# Editing an antibody against an Amycolatopsis AMP-binding protein

The target is an AMP-binding protein from Amycolatopsis sp. FDAARGOS 1241, possibly just one domain of it. The site centres on the helix that follows its Pro90, including Ala91, Glu92, Arg93 and Phe96.

Target sequence: MTTLNTVPELFESIVARCGATPAVVDARSTLEYGDLNTTVNRLARRLIAEGVGPDSIVAVAVPKSNDLIVTMLAVLKAGGAYLPLDPAYPAERLSFMLSETRPALLVRTSTVDIFQMSLARVWRAAQPAG

The binder is an antibody Fv, with heavy (HC) and light (LC) chains each numbered sequentially. Residues without a chain label belong to the target.

Starting design: VH: EVQLVESGGGLVQPGGSLRLSCAASGFTDSPYNMHWVRQAPGKGLEWVASIYTILDVTYYADSVKGRFTISADTSKNTAYLQMNSLRAEDTAVYYCARLIPFTPIDDVVAFGYWGQGTLVTVSS VL: DIQMTQSPSSLSASVGDRVTITCRASQSIGNYLAWYQQKPGKAPKLLIYSASTLQSGVPSRFSGSRSGTDFTLTISSLQPEDFATYYCQQFDSSTEMYTFGQGTKVEIK

Modelled complex:
């Protein structure tokens, strides 16, 4: 092929050839390419339903894990761009970073169930009258 | 000028409930985060609760967990502390407070803005 | 839980004296340490944050320092307006919890 491929296109080509091959491993699980792709697609459809598309920024505050990889790939499949945030930062620092970047969504995982990722609301600020 | 004004304190019986309000004014367009700190008569300071609205998270001291709920209405620039199942040891002046603004050089986790406090007395 | 031990609980000093107040953390807290002054009937006032950074508008006679888990507030030359109770405060980034020391009452002789 002579054209540039997106990361999702390259990933899907690997899934087609190597679906039963281990793709990602963390302390809790191993996901094969096929299972990884299925999980990523489910999250991507949820992100699209929430309005993610081209030029959407999705903040991702997920610990290093298979969930992080699923989330990053899902954002890319939805057509958005991810902004990685370290969940170990103090909440005040995270709040400042979100107020400055104003992403469309914040994705956090609160459980080990990949299919039930938390979606945070977009930040709303109200300034009192002076 | 930045101001924090607490209200809603008063006398309440053990087991009762009370809702405190903290109205904020003079703050610029920044994330709405608020903290409650209390001080029993003649005693030291005790942090009670925090809310970080953009993160949609709350944190509580162990002494109040399950009984108190912090919330905010950002359209009114107001935070609330709902206090249920009150005990005599909850008797205190309750301050709302905000951290001084984050700087890139230092992680600033210090309360630079305080209200005047509102007294809650839990007594039979 | 991280415990903060503040000492002394009270002290008496004369105007012009050098006053030192100490807080010890039960485990490492990095530089997540602040100092406050509180006068009777008033809200606390921030003096020092990040262990050693002086808050804007606070006189330069106040300073903070750290040695391991020991933190020190120093007033280099005590003034009459420095009669107050002083508190340290830590932040634990792993729990998002704040803890204050029990306070030090500074009385002027």
């Amino acid at each position: 092929m002579t054209t540039l491929n997106t990361v999702p296109e390259l990933f899907e080509s690997i899934v087609a050839r190597c679906g039963a091959t281990p793709a990602v491993v963390d302390a809790r699980s191993t996901l094969e390419y096929g299972d990884l792709n299925t999980t990523v697609n489910r999250l991507a459809r949820r992100l699209i339903a929430e309005g993610v598309g081209p030029d959407s920024i999705v903040a991702v505050a997920v610990p290093k894990s298979n969930d992080l990889i699923v989330t990053m790939l899902a954002v890319l499949k939805a057509g958005g761009a991810y902004l990685p945030l370290d969940p170990a930062y103090p909440a005040e620092r995270l709040s400042f970073m979100l107020s400055e970047t104003r992403p469309a969504l914040l994705v956090r995982t609160s459980t080990v169930d990949i299919f039930q990722m938390s979606l945070a609301r977009v930040w709303r600020a109200a300034q009192p009258a002076g | 000028e930045v101001q924090l004004v607490e209200s809603g304190g008063g006398l309440v019986q053990p087991g009762g409930s009370l809702r405190l309000s903290c109205a904020a004014s003079g703050f610029t367009d920044s994330p709405y985060n608020m903290h409650w700190v209390r001080q029993a008569p003649g005693k030291g300071l005790e942090w009670v609760a925090s809310i970080y609205t953009i993160l949609d998270v709350t944190y509580y001291a162990d002494s109040v967990k399950g009984r108190f709920t912090i919330s905010a209405d950002t359209s009114k620039n107001t935070a609330y502390l709902q206090m249920n199942s009150l005990r005599a040891e909850d008797t205190a002046v309750y301050y709302c407070a905000r951290l001084i603004p984050f700087t890139p050089i230092d992680d600033v986790v210090a309360f630079g803005y305080w209200g005047q406090g509102t007294l809650v007395t839990v007594s039979s | 839980d991280i415990q903060m031990t503040q000492s002394p609980s009270s002290l008496s000093a004369s105007v012009g004296d050098r006053v030192t107040i100490t807080c010890r953390a039960s485990q490492s807290i990095g530089n997540y340490l602040a100092w406050y002054q509180q006068k009777p009937g008033k809200a606390p006032k921030l003096l020092i944050y990040s262990a050693s950074t002086l808050q804007s508008g606070v006189p330069s006679r106040f300073s903070g320092s750290r040695s391991g888990t020991d933190f020190t507030l120093t007033i280099s030359s005590l003034q009459p307006e420095d009669f107050a109770t002083y508190y340290c405060q830590q932040f634990d980034s792993s729990t998002e919890m704040y803890t204050f020391g029990q306070g030090t009452k500074v009385e002027i002789k």

Each design edits the template, meaning the best design so far, and is compared with it. All structures and outcomes here are model predictions, untested by experiment.

## Design 1

What does HC Val108Lys/LC Glu96Leu do to the third loop of each chain?

Result: Predicted affinity falls sharply. In the template, HC Val108 only grazes Glu92, while LC Glu96 rests against Pro90 and Ala91 and hydrogen-bonds to the Ala91 backbone. Leucine's side chain cannot make that bond, but with no reliable pose and both edits present, the cause is uncertain.

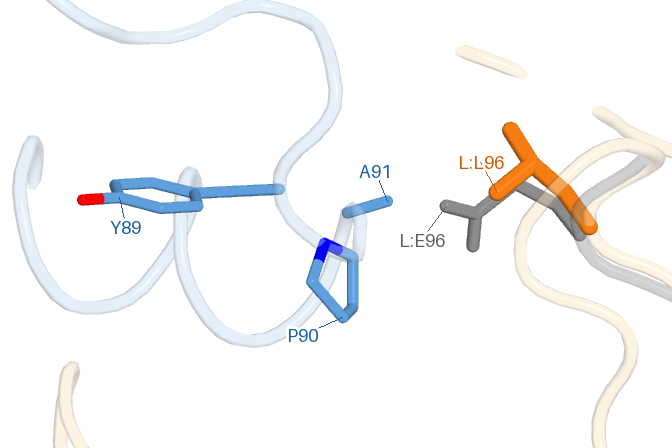
LC Glu96Leu overlaid on the template's pose near Tyr89, Pro90 and Ala91, with the old side chain gray, the new one orange and target residues blue. In every panel, a dashed line is a polar contact in that particular model; some don't hold up in repeat predictions, and the text doesn't count them.

## Design 2

How does HC Phe102Met, in CDR-H3, fare?

Result: The edit is predicted to be helpful and enters the template. Phenylalanine lay against Arg93 and Phe96. Methionine keeps both and also reaches Glu92, while HC Thr103 gains a backbone hydrogen bond to Arg93. A slimmer side chain may let the loop settle closer to the helix.

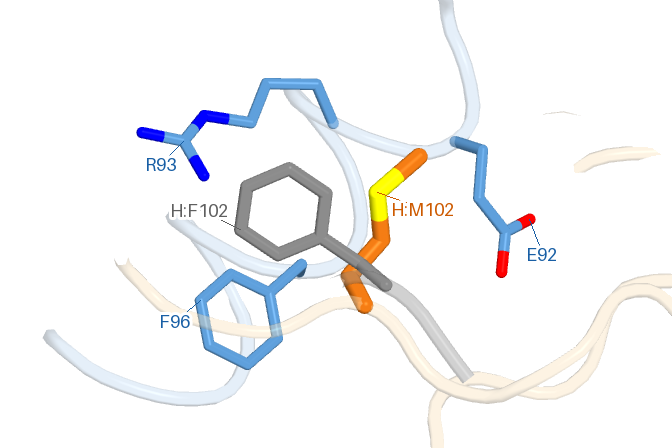
HC Phe102Met with Glu92, Arg93 and Phe96.

## Design 3

What follows from HC Met102Pro/Val109Leu, in the same loop?

Result: Predicted affinity rises, and both edits are kept. Proline retains methionine's partners and may stiffen the loop. Where valine had no lasting contact, the longer leucine reaches Pro90 and Glu92. HC Pro101 also takes over from HC Pro104 against Phe96. Either edit could account for the gain.

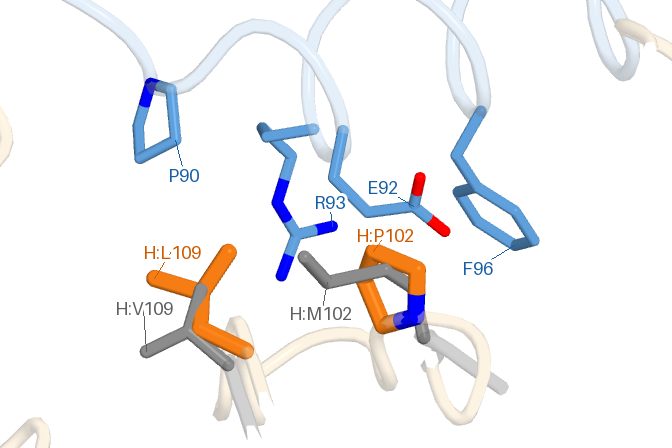
HC Met102Pro/Val109Leu with Pro90, Glu92, Arg93 and Phe96.

## Design 4

How does CDR-H2 respond to HC Tyr52Trp/Ile54Trp?

Result: The pair is expected to hurt badly, and the template stands. HC Tyr52 covers Ala91 and Glu92, and HC Ile54 nestles among Ser95, Leu98, Val122 and Trp123. The tryptophans may overfill these occupied spaces, though the model finds no dependable pose to show it.

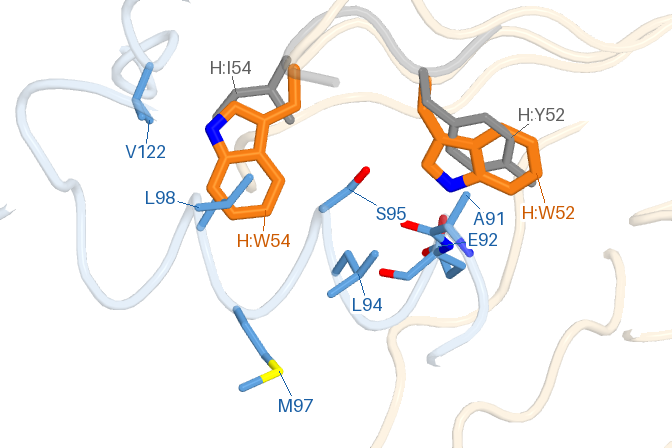
HC Tyr52Trp/Ile54Trp overlaid on the template's pose near Ala91, Glu92, Ser95, Leu98 and Val122.

## Design 5

What happens when LC Glu96Asp shortens the acid in CDR-L3?

Result: This is predicted to be harmless but no better, so it is not kept. Aspartate gives up the packing against Pro90 and Ala91 yet preserves the hydrogen bond to the Ala91 backbone. That suggests the bond matters more than the packing.

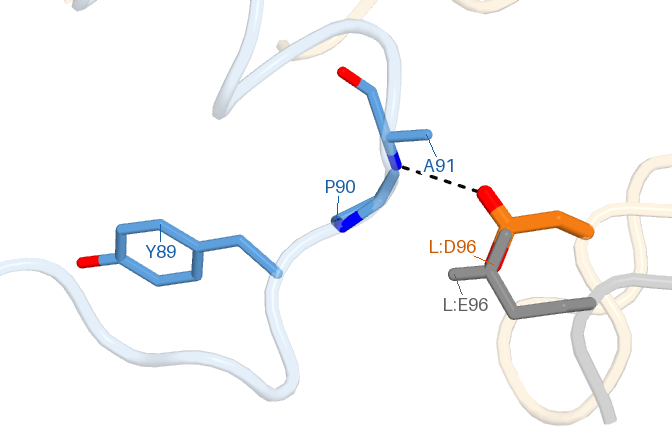
LC Glu96Asp with Tyr89, Pro90 and Ala91.

## Design 6

And what of HC Thr103Gln/LC Glu96Val?

Result: Predicted affinity falls, leaving the template as it is. HC Gln103 keeps threonine's backbone bond to Arg93, but LC Val96 loses both the packing and the Ala91 bond. HC Leu109 also parts from Glu92. Removing the acid is the likelier cause, consistent with designs 1 and 5, although it is not isolated here.

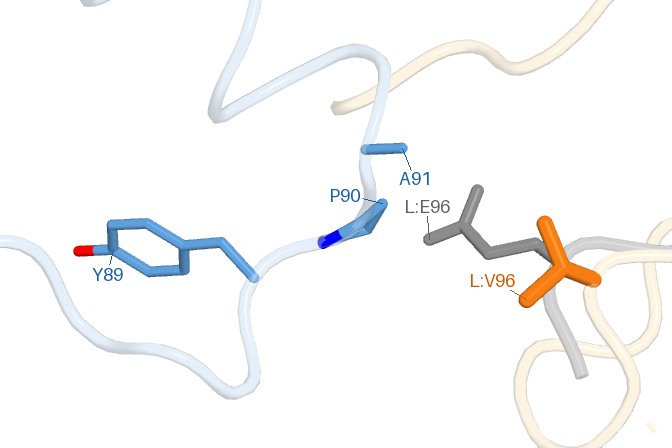
LC Glu96Val with Tyr89, Pro90 and Ala91.

## Design 7

What comes of adding positive charge with HC Ser30Arg/Thr103Lys?

Result: Predicted affinity holds level, and neither edit is adopted. In CDR-H1, serine brushed Trp123, and arginine finds no stable partner. HC Lys103 still bonds to Arg93 through the backbone, an interaction that needs no particular side chain.

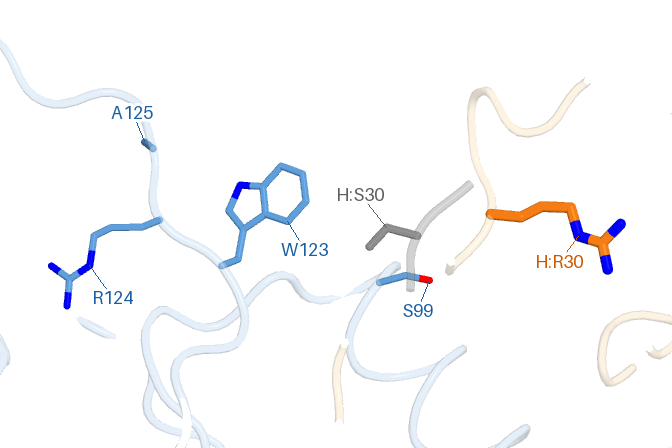
HC Ser30Arg with Ser99, Trp123, Arg124 and Ala125.

## Design 8

What is the effect of removing a CDR-H1 hydroxyl with HC Tyr32Phe?

Result: The edit is predicted to be harmless, with no gain to carry forward. Neither ring touches the target consistently, so in this template the hydroxyl has no interface bond to lose.

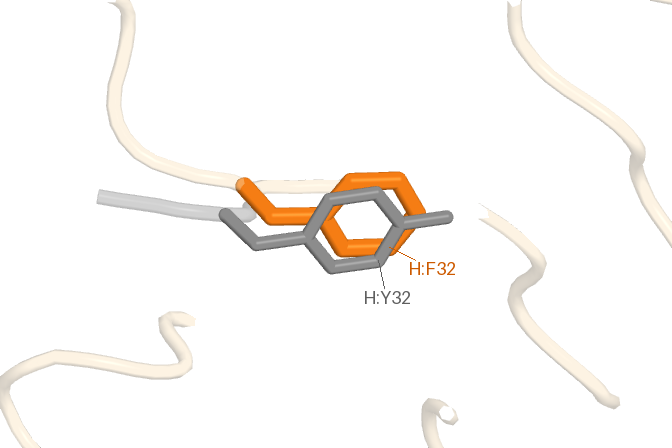
HC Tyr32Phe, with no target residue close enough to draw.

## Design 9

How do the aromatic edits HC Leu55Tyr/Asp106Trp perform?

Result: They are predicted to be very harmful and are dropped. In CDR-H2, HC Leu55 fitted against Ala91 and Leu94, with a backbone bond to Arg108. Tyrosine instead meets Ser95, Leu98 and Leu106, and the binder shifts. In CDR-H3, tryptophan trades aspartate's backbone bond to Arg93 for a glancing touch. Extra bulk at either position may disturb the fit.

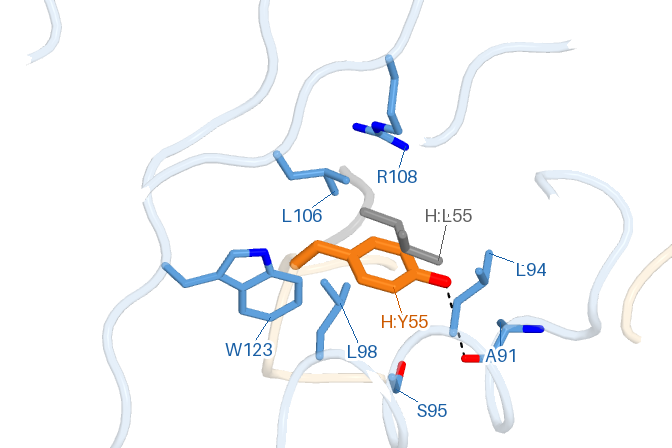
HC Leu55Tyr with Ala91, Leu94, Ser95, Leu98, Leu106 and Arg108.

## Design 10

What does HC Leu55Lys do on its own?

Result: Predicted affinity falls steeply, so leucine stays. No credible pose emerges. Leucine's partners Ala91 and Leu94 are nonpolar, and lysine would bring a positive charge to that patch, close to the like-charged Arg108. The spot probably calls for a compact hydrophobic side chain.

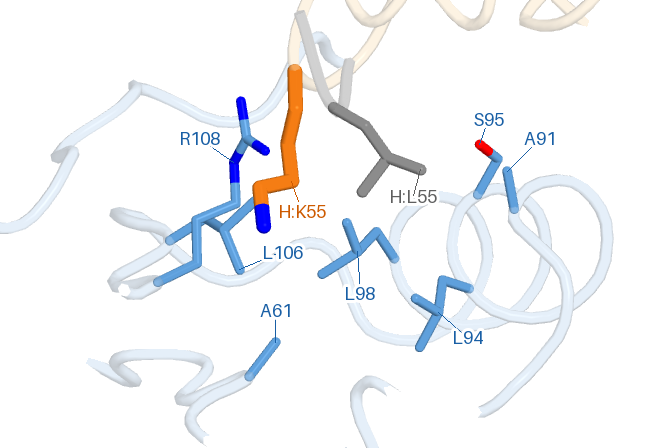
HC Leu55Lys overlaid on the template's pose near Ala91, Leu94, Leu98, Leu106 and Arg108.

## Design 11

How does CDR-H1 take to HC Ser30Phe/Pro31Leu?

Result: The pair is expected to help and joins the template. Where serine skimmed Trp123, phenylalanine lies against Val122, Trp123 and Ala126, a hydrophobic patch that the arginine of design 7 did not engage. HC Leu31 loses proline's contact with Ser99, but HC Tyr32 now meets Ser95 and hydrogen-bonds to Glu92. Removing proline may let the loop rearrange, though the edits' contributions cannot be separated.

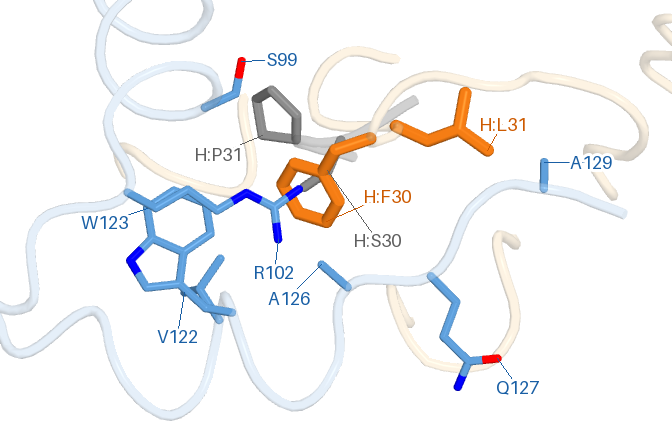
HC Ser30Phe/Pro31Leu with Ser99, Val122, Trp123 and Ala126.

## Design 12

What happens when HC Phe27Tyr adds a hydroxyl to CDR-H1?

Result: This is predicted to be harmful and is set aside. Neither residue holds a contact with the target, yet HC Phe30 loses Trp123. The effect may travel through the loop's shape, but the contacts do not show how.

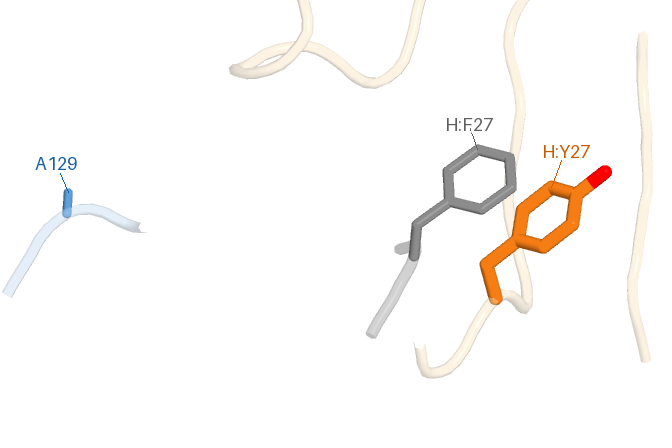
HC Phe27Tyr with Ala129.

## Design 13

What does HC Asn33Arg make of the nearby Glu92?

Result: Predicted affinity falls, and asparagine remains. Arginine replaces asparagine's hydrogen bond to Glu92 with a salt bridge and also touches Ser95. However, HC Tyr32 loses Glu92, and HC Phe30 loses Trp123. The long side chain seems to cost its neighbours more than the charge pair returns.

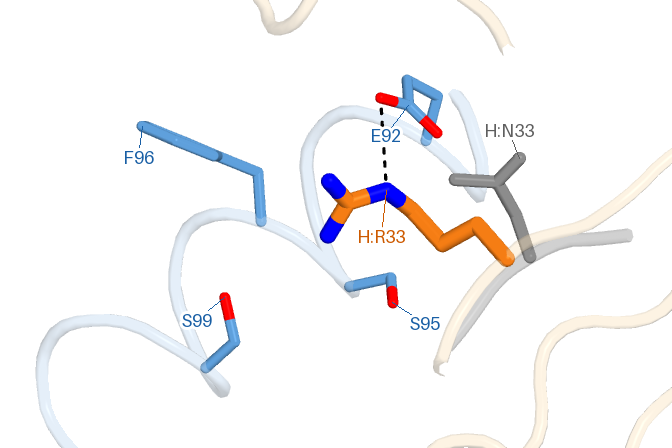
HC Asn33Arg with Glu92, Ser95, Phe96 and Ser99.

## Design 14

Where does HC Tyr52Trp/Thr103Arg lead?

Result: A large fall in predicted affinity leaves the template unchanged. Tryptophan still covers Ala91 and Glu92, and HC Arg103 keeps the backbone bond to Arg93. But HC Tyr32 and HC Asn33 both lose their hydrogen bonds to Glu92. Crowding by tryptophan is plausible, given design 4 and the tolerance of HC Lys103 in design 7, but it is never tested alone.

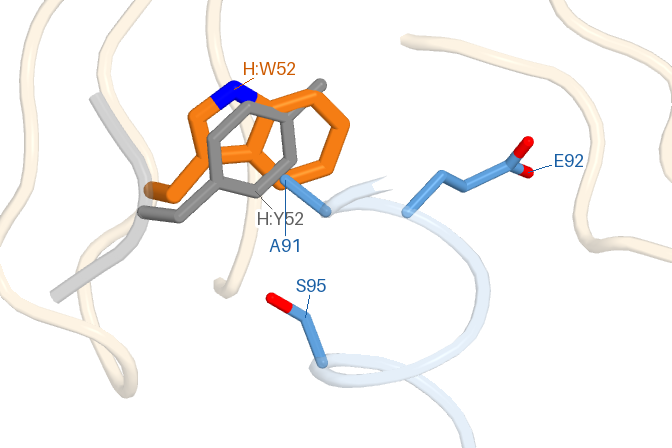
HC Tyr52Trp with Ala91, Glu92 and Ser95.

## Design 15

What is the outcome of HC Tyr32Leu/Pro102Tyr?

Result: These edits are expected to hurt, and neither is retained. Unlike in design 8, the template's HC Tyr32 bonds to Glu92 and lines Ser95, Phe96 and Ser99. Leucine keeps only Ser99. HC Tyr102 gains a hydrogen bond to Arg93 but loses Glu92, and the backbone bonds from HC Thr103 and HC Asp106 to Arg93 disappear. As design 2 suggested, a large ring may suit this position poorly.

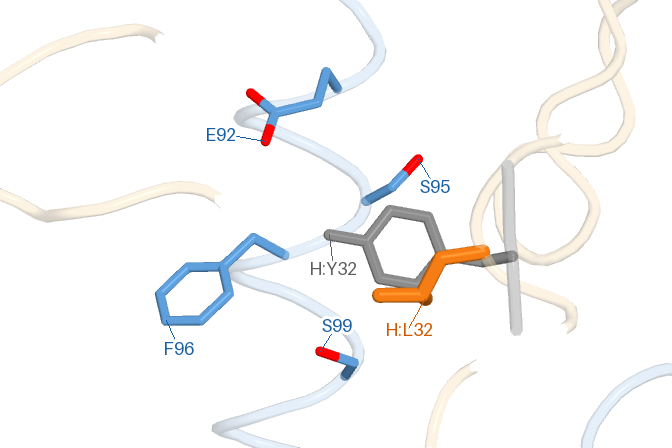
HC Tyr32Leu with Glu92, Ser95, Phe96 and Ser99.

## Design 16

What do HC Leu55Pro/Tyr59Ile do around CDR-H2?

Result: They are predicted to be severely harmful and are not kept. The template's HC Leu55 sits against Ala91 and Leu94, while HC Tyr59 only grazes Ala91. Proline could shorten that reach and distort the loop, but without a trustworthy pose neither edit can be singled out.

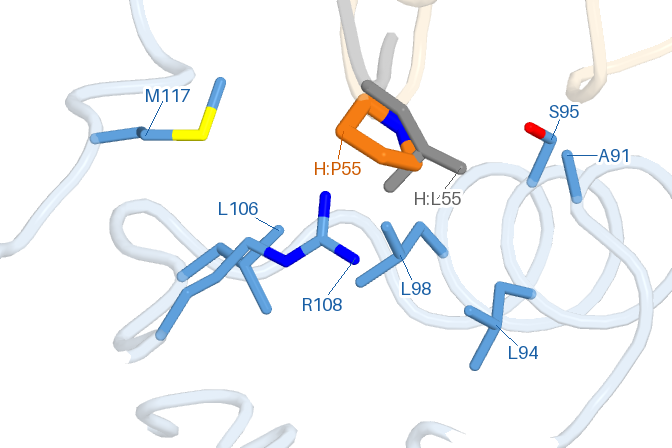
HC Leu55Pro overlaid on the template's pose near Ala91, Leu94, Leu98 and Arg108.

## The final design

Design 11 is the best overall, with a confidently modelled interface and predicted affinity far above the start. It carries HC Ser30Phe/Pro31Leu/Phe102Pro/Val109Leu.

Final sequence: VH: EVQLVESGGGLVQPGGSLRLSCAASGFTDFLYNMHWVRQAPGKGLEWVASIYTILDVTYYADSVKGRFTISADTSKNTAYLQMNSLRAEDTAVYYCARLIPPTPIDDVLAFGYWGQGTLVTVSS VL: DIQMTQSPSSLSASVGDRVTITCRASQSIGNYLAWYQQKPGKAPKLLIYSASTLQSGVPSRFSGSRSGTDFTLTISSLQPEDFATYYCQQFDSSTEMYTFGQGTKVEIK

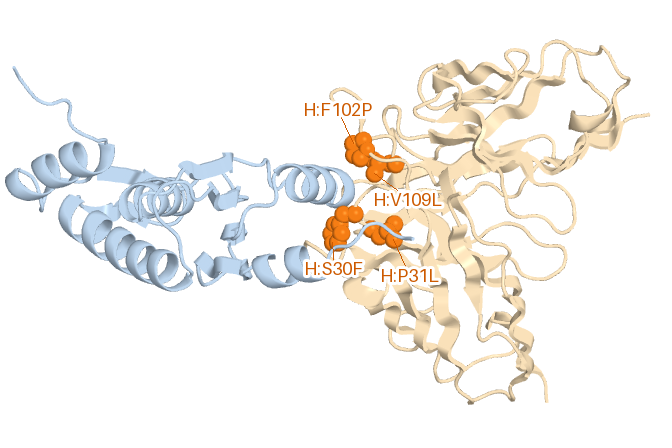
The final complex, with the target pale blue, the binder pale orange and side chains that differ from the start as orange spheres.

## What this target wants

The predictions favor a binder that surrounds Glu92 with hydrogen-bond donors, here HC Tyr32 and HC Asn33, with HC Tyr52 alongside. Arg93 takes a salt bridge from HC Asp107 and backbone bonds from HC Thr103 and HC Asp106. An acid at LC 96, long or short, secures the Ala91 backbone.

Around these polar anchors, the favored side chains are hydrophobic and sized to fit: HC Phe30 against Val122 and Trp123, HC Ile54 against Leu98, HC Leu55 against Ala91 and Leu94, HC Pro102 against Phe96, and HC Leu109 against Pro90.

The predictions disfavor lysine at HC 55, arginine at HC 33 and tyrosine at HC 27. Paired edits also argue, less directly, against tryptophan at HC 52, tyrosine or proline at HC 55, a large ring at HC 102 and nonpolar residues at LC 96. Above all, they favor new contacts that leave the existing bonds to Glu92 and Arg93 intact.